The site on this bacterial organic solvent tolerance-like N-terminal domain-containing protein posed a problem of mixed chemistry. It was built largely of β-strands, whose exposed backbone needs precisely placed hydrogen-bond partners, while its side chains ranged from greasy to charged. A binder had to satisfy the backbone and fit those side chains at the same time.

The target sequence: MLKPFSIIRSFLYLLIVFNASFASSLGESEKKEPVIITSQTLTADNKNNTAVFEGTVVAKSGDIAMYSDKMTVFYSEAEKKIAKIHAVGHVKVHKKETALFSDEAVYLNDDEKIIFTGNPKAVEGENVITGKEIIFYIRDDRAVVQGSRVILQNAKRLN

The starting minibinder, 79 residues long: SERERRADYENGSLTVTESDDGLRVKVNIAGMDPEEAQEAVGLAQAVMLGAGPNIFPRVTADRIEIRLTDDDDEELEVL

The predicted pose of the binder on its target:
Amino acid sequence: MLKPFSIIRSFLYLLIVFNASFASSLGESEKKEPVIITSQTLTADNKNNTAVFEGTVVAKSGDIAMYSDKMTVFYSEAEKKIAKIHAVGHVKVHKKETALFSDEAVYLNDDEKIIFTGNPKAVEGENVITGKEIIFYIRDDRAVVQGSRVILQNAKRLN
Amino acid sequence: SERERRADYENGSLTVTESDDGLRVKVNIAGMDPEEAQEAVGLAQAVMLGAGPNIFPRVTADRIEIRLTDDDDEELEVL
């Protein structure tokens, strides 16, 4: 049972989502979700074309969220867009029912994938996958493991 | 050949470092007044202007929030 007093907080979330939906409905052919990054400290550097975020960093885009201690955004000046985001320290990525954890991750914007290193682990439902490296393909909701030690906790669900 | 300029706020800091080929702005908004934090983050935006994606900074609660988009089309700001 939800209380009506949640309307203001829901309204704030709705405004953020609502504005993204309005932008989406105006540009029909190809939708680019903005990346929203929050932190305590920001260091912008136009010599190196970087923005360094520190202090409980959260990056959100669409239905995906990434958490870490520090994130460095690298820009491509030639292409006028994000090239990659390097996340370090207690990395967690969450999309729908999939969660990924590691010490370090690299988001590659053009490839729309995240490469997890440093004790990477992917969890979906009761299924757990570990390895030396996990690559998460964002559009496919698909994790690929290299050097894997796969731990399946509920093989009965496999058809 | 770097020159550092620092603005100390009661509860935060803004550091600007100028060099021959670039500018670096570091903002820590821990406990900073929202208006001061927005100005400091606005300077970080100015440093990034034209170098990468479109950048829309704001301060929500006591956190720096940066919205990054590659889209040059219409943009809506949340008040």

All structures and binding effects here were computed, not measured in a laboratory. The starting binder paired its third strand with target residues 42 to 46 and its fifth with target residues 35 to 39. Each variant was compared with the parent sequence, meaning the best design up to that point.

## Position 66

Binding was modelled for isoleucine 66 to alanine, which helped greatly. In the binder's fifth strand, Ile66 had hydrogen-bonded with the backbone of target Ile37 and rested against target Leu42 and Phe53. Alanine gave up only Leu42. The binder shifted, bringing its Asn28, Ala51 and Pro53 to target Thr41, Asn46 and Asn49 respectively, while its Val47 lost contact. The smaller side chain may have let the strands settle more comfortably. This edit was carried forward.

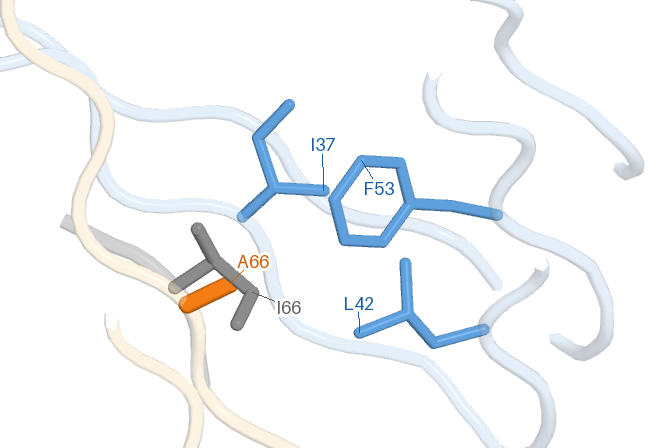
Isoleucine 66 to alanine, with the old side chain in gray, the new in orange, and target Ile37, Leu42 and Phe53 in blue. Throughout, dashed lines are the polar contacts of just the one model drawn; the text counts only contacts that most of the models share.

## Position 28

Following the edit of asparagine 28 to histidine, the binder was predicted to bind more weakly. This third-strand residue traded packing against target Thr41 for a hydrogen bond to it. As the pose shifted, binder Ile55 reached target Tyr75, among other gains, but binder Ile64 left target Gln40. New contacts did not guarantee a better fit.

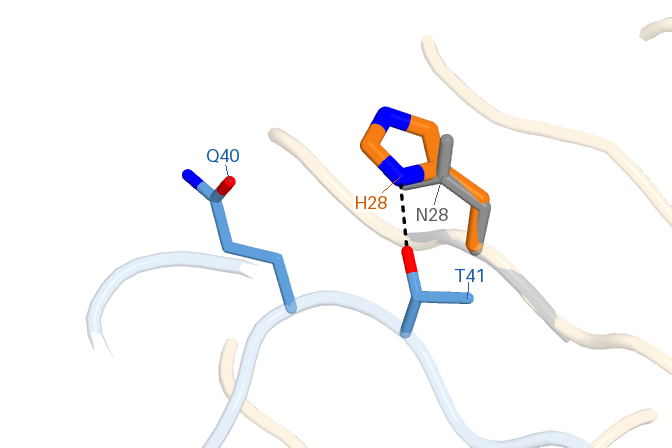
Asparagine 28 to histidine, with target Gln40 and Thr41.

## Positions 28, 63 and 65

Together, asparagine 28 to glutamate, arginine 63 to methionine and glutamate 65 to aspartate sharply decreased predicted affinity. No reliable complex emerged. Binder Arg63 had hydrogen-bonded to the backbone of target Gly55 and Thr56, a job methionine's side chain cannot do, though the blame could not be assigned to one edit.

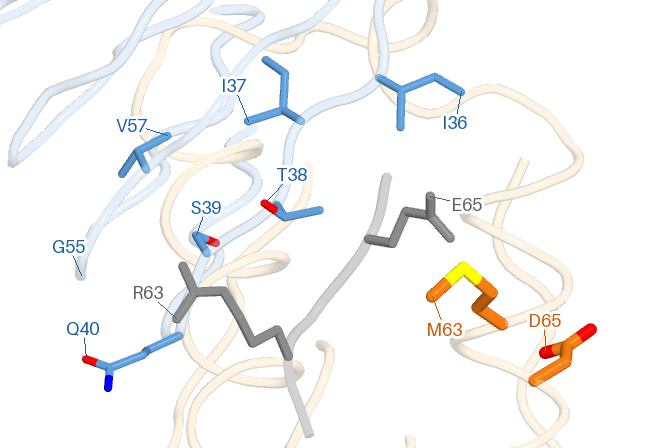
Arginine 63 to methionine and glutamate 65 to aspartate on the parent pose, with target Ile36 through Gln40, Gly55 and Val57.

## Position 65

With glutamate 65 changed to phenylalanine, the binder was predicted to fall far behind the parent sequence. Glu65, in the fifth strand, had lain against target Ile36 and Thr38. Phenylalanine found no lasting contact, and the binder adopted a different pose. A rigid ring perhaps suited this partly polar surface less than a flexible side chain did.

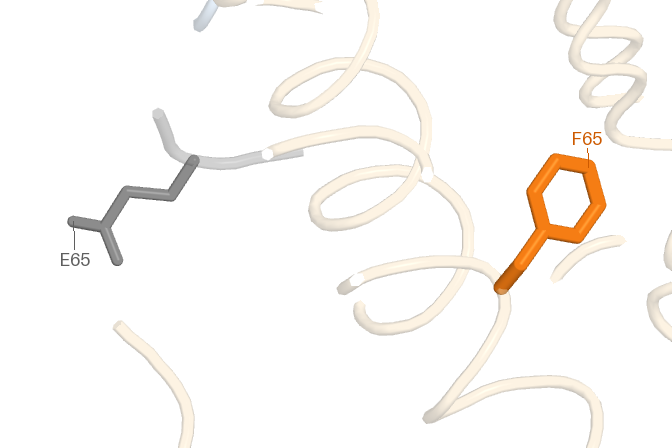
Glutamate 65 to phenylalanine, with the old binder laid onto the new pose.

## An acid at position 63

Binding was computed for arginine 63 to glutamate, which hurt badly. From the fifth strand, Arg63 had touched target Ser39 and Thr56 and donated hydrogen bonds to the target backbone. Charged glutamate cannot donate to backbone carbonyls, which may explain why this variant could not be placed with confidence.

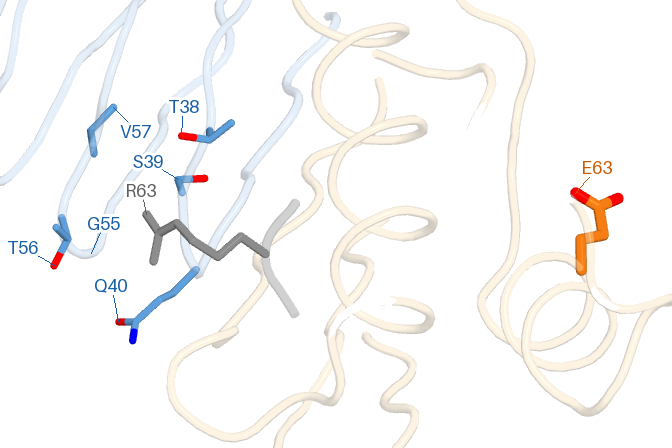
Arginine 63 to glutamate on the parent pose, with target Ser39, Gly55 and Thr56.

## Position 69

After threonine 69 was changed to phenylalanine, modelled binding was weaker. This loop residue had only grazed target Tyr75, and the new ring lay against target Pro34. Binder Arg67 lost its own Pro34 contact, and binder Ala51 lost its hydrogen bond to target Asn46. The ring may have displaced a useful neighbor as the pose shifted.

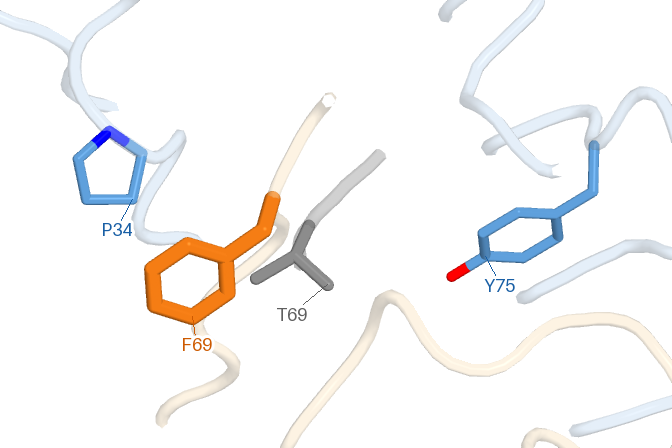
Threonine 69 to phenylalanine, with target Pro34 and Tyr75.

## Positions 28, 64 and 68

Combining asparagine 28 to leucine, isoleucine 64 to glutamate and leucine 68 to phenylalanine greatly lowered predicted affinity. Binder Ile64 had covered target Gln40 through Leu42, and binder Leu68 had nestled among target Val35, Ile37, Val73 and Ile82. Added charge or bulk could have disturbed these patches, but the pose was uncertain and the edits' effects could not be separated.

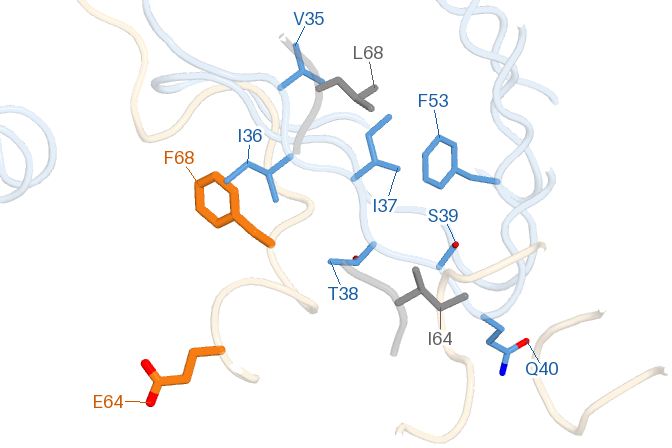
Leucine 68 to phenylalanine and isoleucine 64 to glutamate on the parent pose, with target Val35 through Gln40 and Phe53.

## Position 64

With isoleucine 64 to threonine in place, the binder was predicted to underperform the parent sequence by a wide margin. No dependable pose was found. Threonine keeps isoleucine's branching but is smaller and polar, suggesting that the contact with target Gln40, Thr41 and Leu42 needed nonpolar bulk.

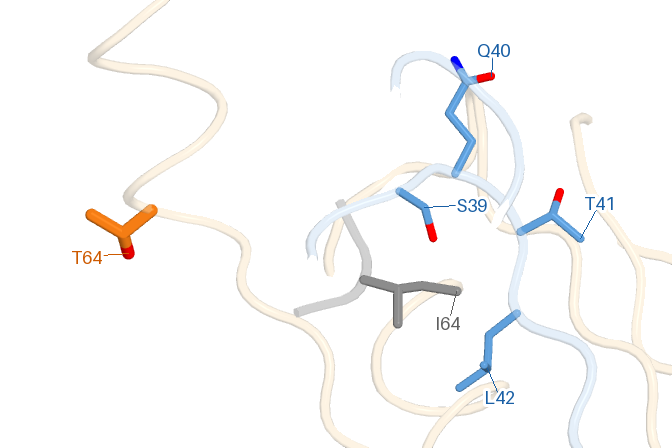
Isoleucine 64 to threonine on the parent pose, with target Ser39 through Leu42.

## Position 52

Binding was modelled for glycine 52 to alanine, which helped. This loop glycine had brushed target Asn46, whereas alanine made no persistent contact. Elsewhere, binder Met48 reached target Leu42, binder Asp70 formed a salt bridge with target Lys32, and binder Ala51 exchanged its hydrogen bond to target Asn46 for packing. The benefit was probably indirect, perhaps from a stiffer loop. Ala52 joined Ala66 in the parent sequence.

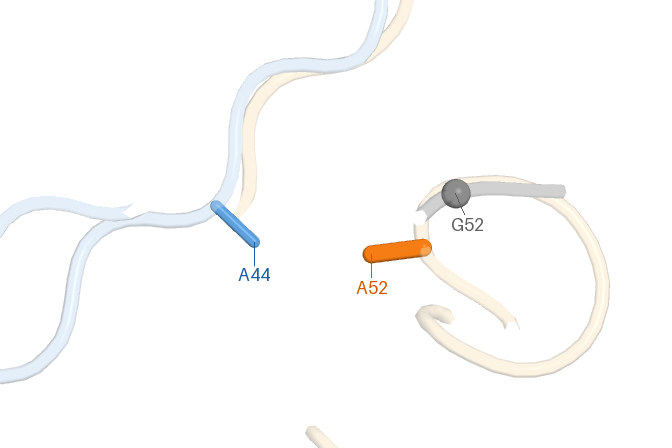
Glycine 52 to alanine, with target Ala44 and the old binder laid onto the new pose.

## Position 72

Following aspartate 72 to proline, the binder was expected to bind far more weakly. This loop aspartate had no regular partner on the target, yet the variant gave no trustworthy pose. The contacts did not explain the loss.

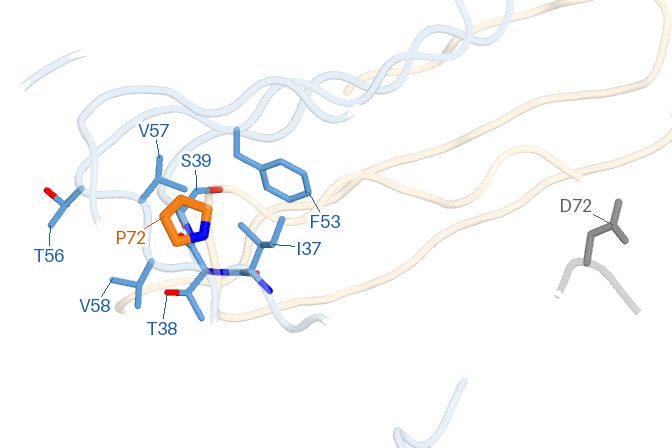
Aspartate 72 to proline on the parent pose, with target Ile37 through Ser39, Phe53 and Thr56 through Val58.

## Positions 3, 49 and 58

Changing arginine 3 to glutamine, leucine 49 to valine and arginine 58 to methionine steeply reduced computed affinity. These positions, in the binder's first strand, helix and fourth strand, had made no sustained target contact. The variant's placement was unresolved, and an effect on its own fold was only a possibility.

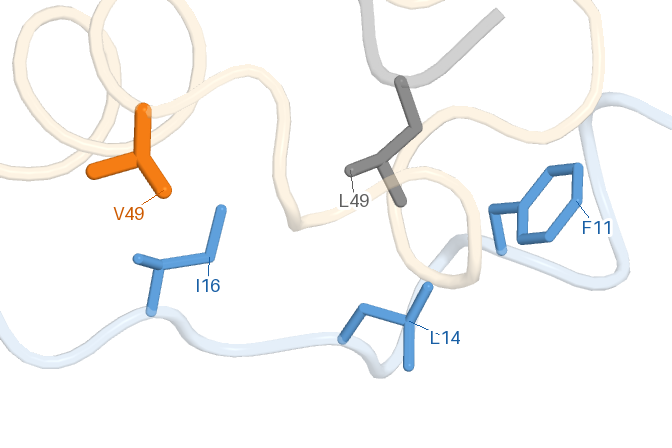
Leucine 49 to valine on the parent pose, with target Phe11, Leu14 and Ile16.

## Position 57

With proline 57 to leucine in place, the binder roughly matched the parent sequence in predicted binding. Both side chains reached from the fourth strand to target Leu42, so one nonpolar contact apparently stood in for another. The parent sequence stayed unchanged.

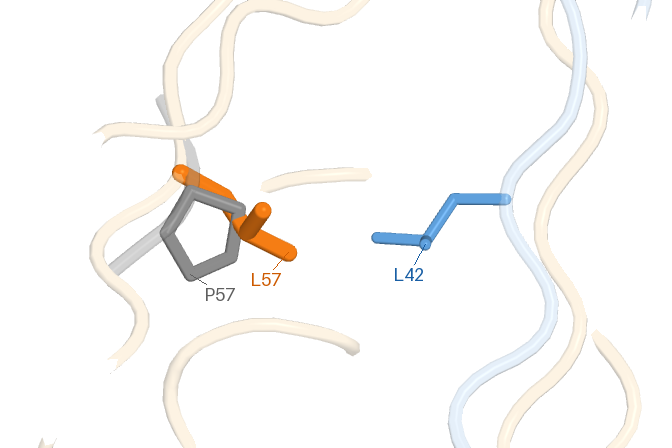
Proline 57 to leucine, with target Leu42.

## Position 53

Binding was computed for proline 53 to methionine, which hurt severely. In the parent sequence this loop proline had no stable target contact, and the variant yielded no convincing complex, leaving the cause unclear.

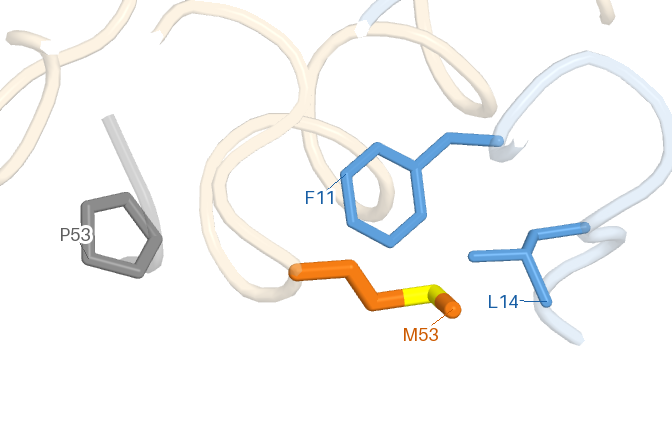
Proline 53 to methionine on the parent pose, with target Phe11 and Leu14.

## A different base at position 63

After arginine 63 was changed to lysine, predicted binding was much weaker, with no reliable pose. Positive charge alone seemed insufficient. Arginine's flat guanidinium group can donate hydrogen bonds across a broad front, and lysine probably could not reproduce that hold on the backbone of target Gly55 and Thr56.

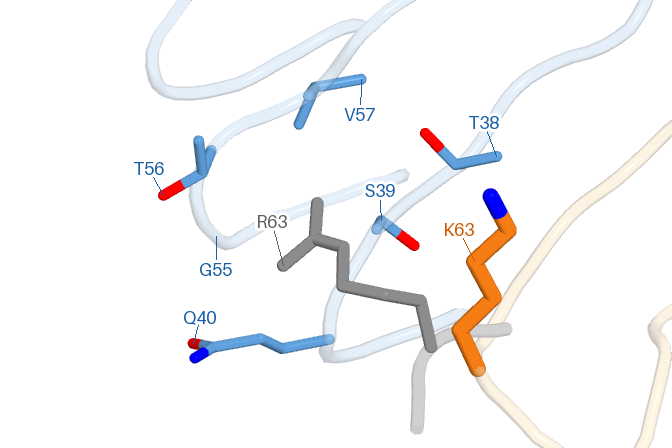
Arginine 63 to lysine on the parent pose, with target Ser39, Gly55 and Thr56.

## Positions 27, 47 and 65

Together, valine 27 to leucine, valine 47 to phenylalanine and glutamate 65 to valine greatly decreased modelled affinity. Binder Leu27 kept its backbone pairing with target Leu42, and helix position 47 still lacked a steady contact. Binder Val65 touched target Thr38 but missed Ile36, and the shifted pose separated binder Pro57 from target Leu42. Any of the edits could have contributed.

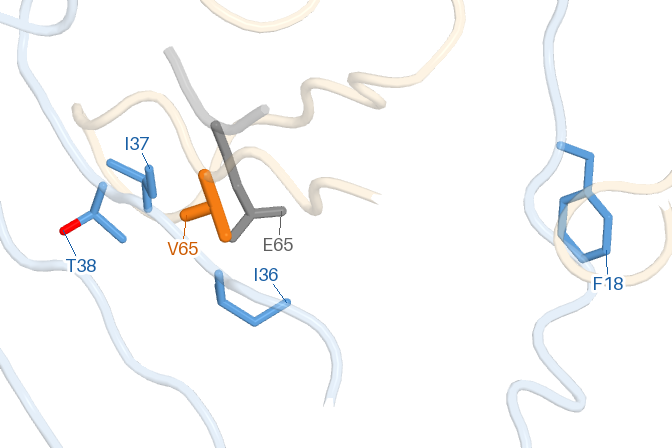
Glutamate 65 to valine, with target Phe18 and Ile36 through Thr38.

## Position 25

With valine 25 changed to glutamate, the binder was predicted to trail far behind the parent sequence. Val25 had joined the third strand to the backbone of target Ala44, and the variant had no settled pose. Glutamate is charged and favors strands less than valine, so it may have undermined this pairing.

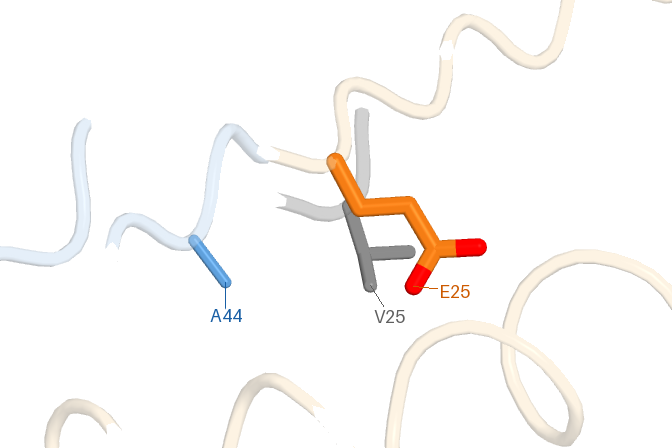
Valine 25 to glutamate on the parent pose, with target Ala44.

## Positions 18, 65 and 72

Binding was modelled for glutamate 18 to methionine, glutamate 65 to glutamine and aspartate 72 to tryptophan, which together hurt greatly. Of these binder residues, only Glu65 had consistently touched the target, at Ile36 and Thr38. The pose was uncertain, and no edit could be singled out.

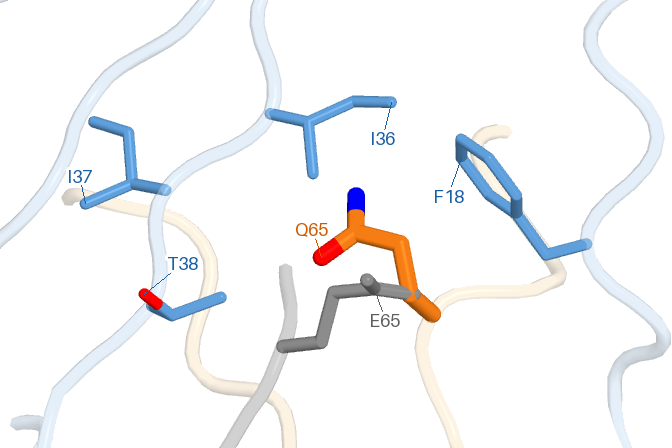
Glutamate 65 to glutamine on the parent pose, with target Phe18 and Ile36 through Thr38.

## Position 24

Following arginine 24 to lysine, the binder was predicted to bind about as strongly as before. Both side chains stretched from the third strand across target Thr43 and Asp45, suggesting that either long, basic residue would serve. A shift in pose added hydrogen bonds from binder Asn28 and Asp71 to target Thr41 and Lys80 respectively, without clear benefit. The edit was not kept.

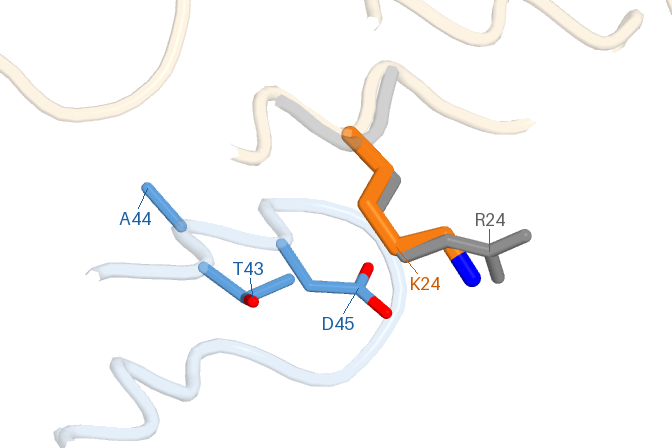
Arginine 24 to lysine, with target Thr43, Ala44 and Asp45.

## Positions 53, 57 and 72

Combining proline 53 to methionine, proline 57 to leucine and aspartate 72 to proline increased predicted affinity. Binder Met53 now lay across target Ala44, Asp45 and Asn46, binder Leu57 retained target Leu42, and binder Pro72 skimmed target Lys80. In the shifted pose, binder Asn28 hydrogen-bonded to target Thr41, while binder Ile64 left target Leu42.

Tried singly on the same parent sequence, Met53 and Pro72 had each been far worse and Leu57 about neutral. The edits therefore appeared to depend on one another, and all were carried forward.

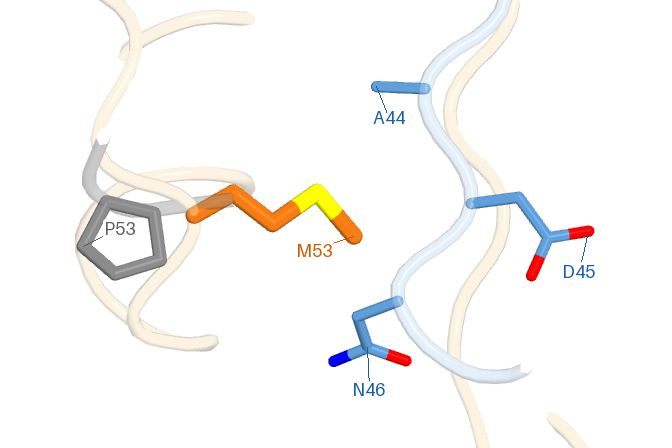
Proline 53 to methionine, with target Ala44, Asp45 and Asn46.

## What the predictions favored

The best design carried Ala52, Met53, Leu57, Ala66 and Pro72. It was predicted to bind far better than the start, through a confidently modelled interface.

Its sequence: SERERRADYENGSLTVTESDDGLRVKVNIAGMDPEEAQEAVGLAQAVMLGAAMNIFLRVTADRIEARLTDDPDEELEVL

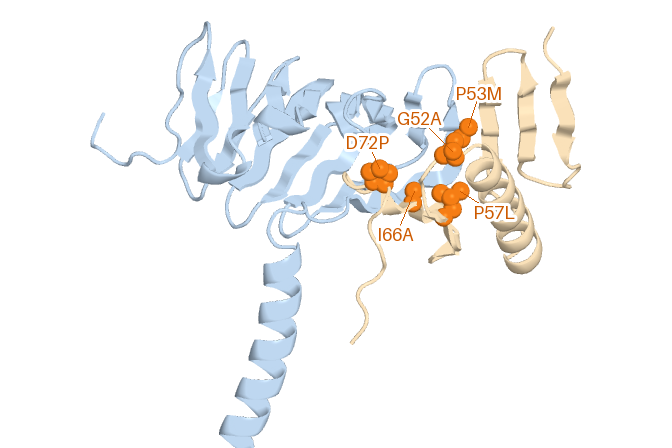
The final complex, with the target in pale blue, the binder in pale orange and side chains that differ from the start as orange spheres.

The predictions favored a binder held by backbone pairing, through its Leu23, Val25, Val27 and Ile29 along one target stretch and its Ile64, Ala66 and Leu68 along another. The fifth strand did best with arginine at 63 to bond with target backbone, nonpolar isoleucine at 64, glutamate at 65 and small alanine at 66 beside target Phe53. Binder Leu68 occupied a hydrophobic patch, though it was never edited alone.

Around this core, binder Met48 and Leu57 covered target Leu42, while binder Asp21, Arg24 and Asp70 met opposite charges on target Lys47, Asp45 and Lys32. In the binder's loops, the predictions preferred alanine to glycine at 52, and favored Met53 and Pro72 only in the combination that included Leu57.

They argued against glutamate at binder position 25, histidine at 28, threonine at 64 and phenylalanine at 65 or 69. Even a conservative swap depended on its setting: lysine could replace arginine beside a target carboxylate at position 24, but was strongly disfavored at 63, where arginine bonded to the target's backbone.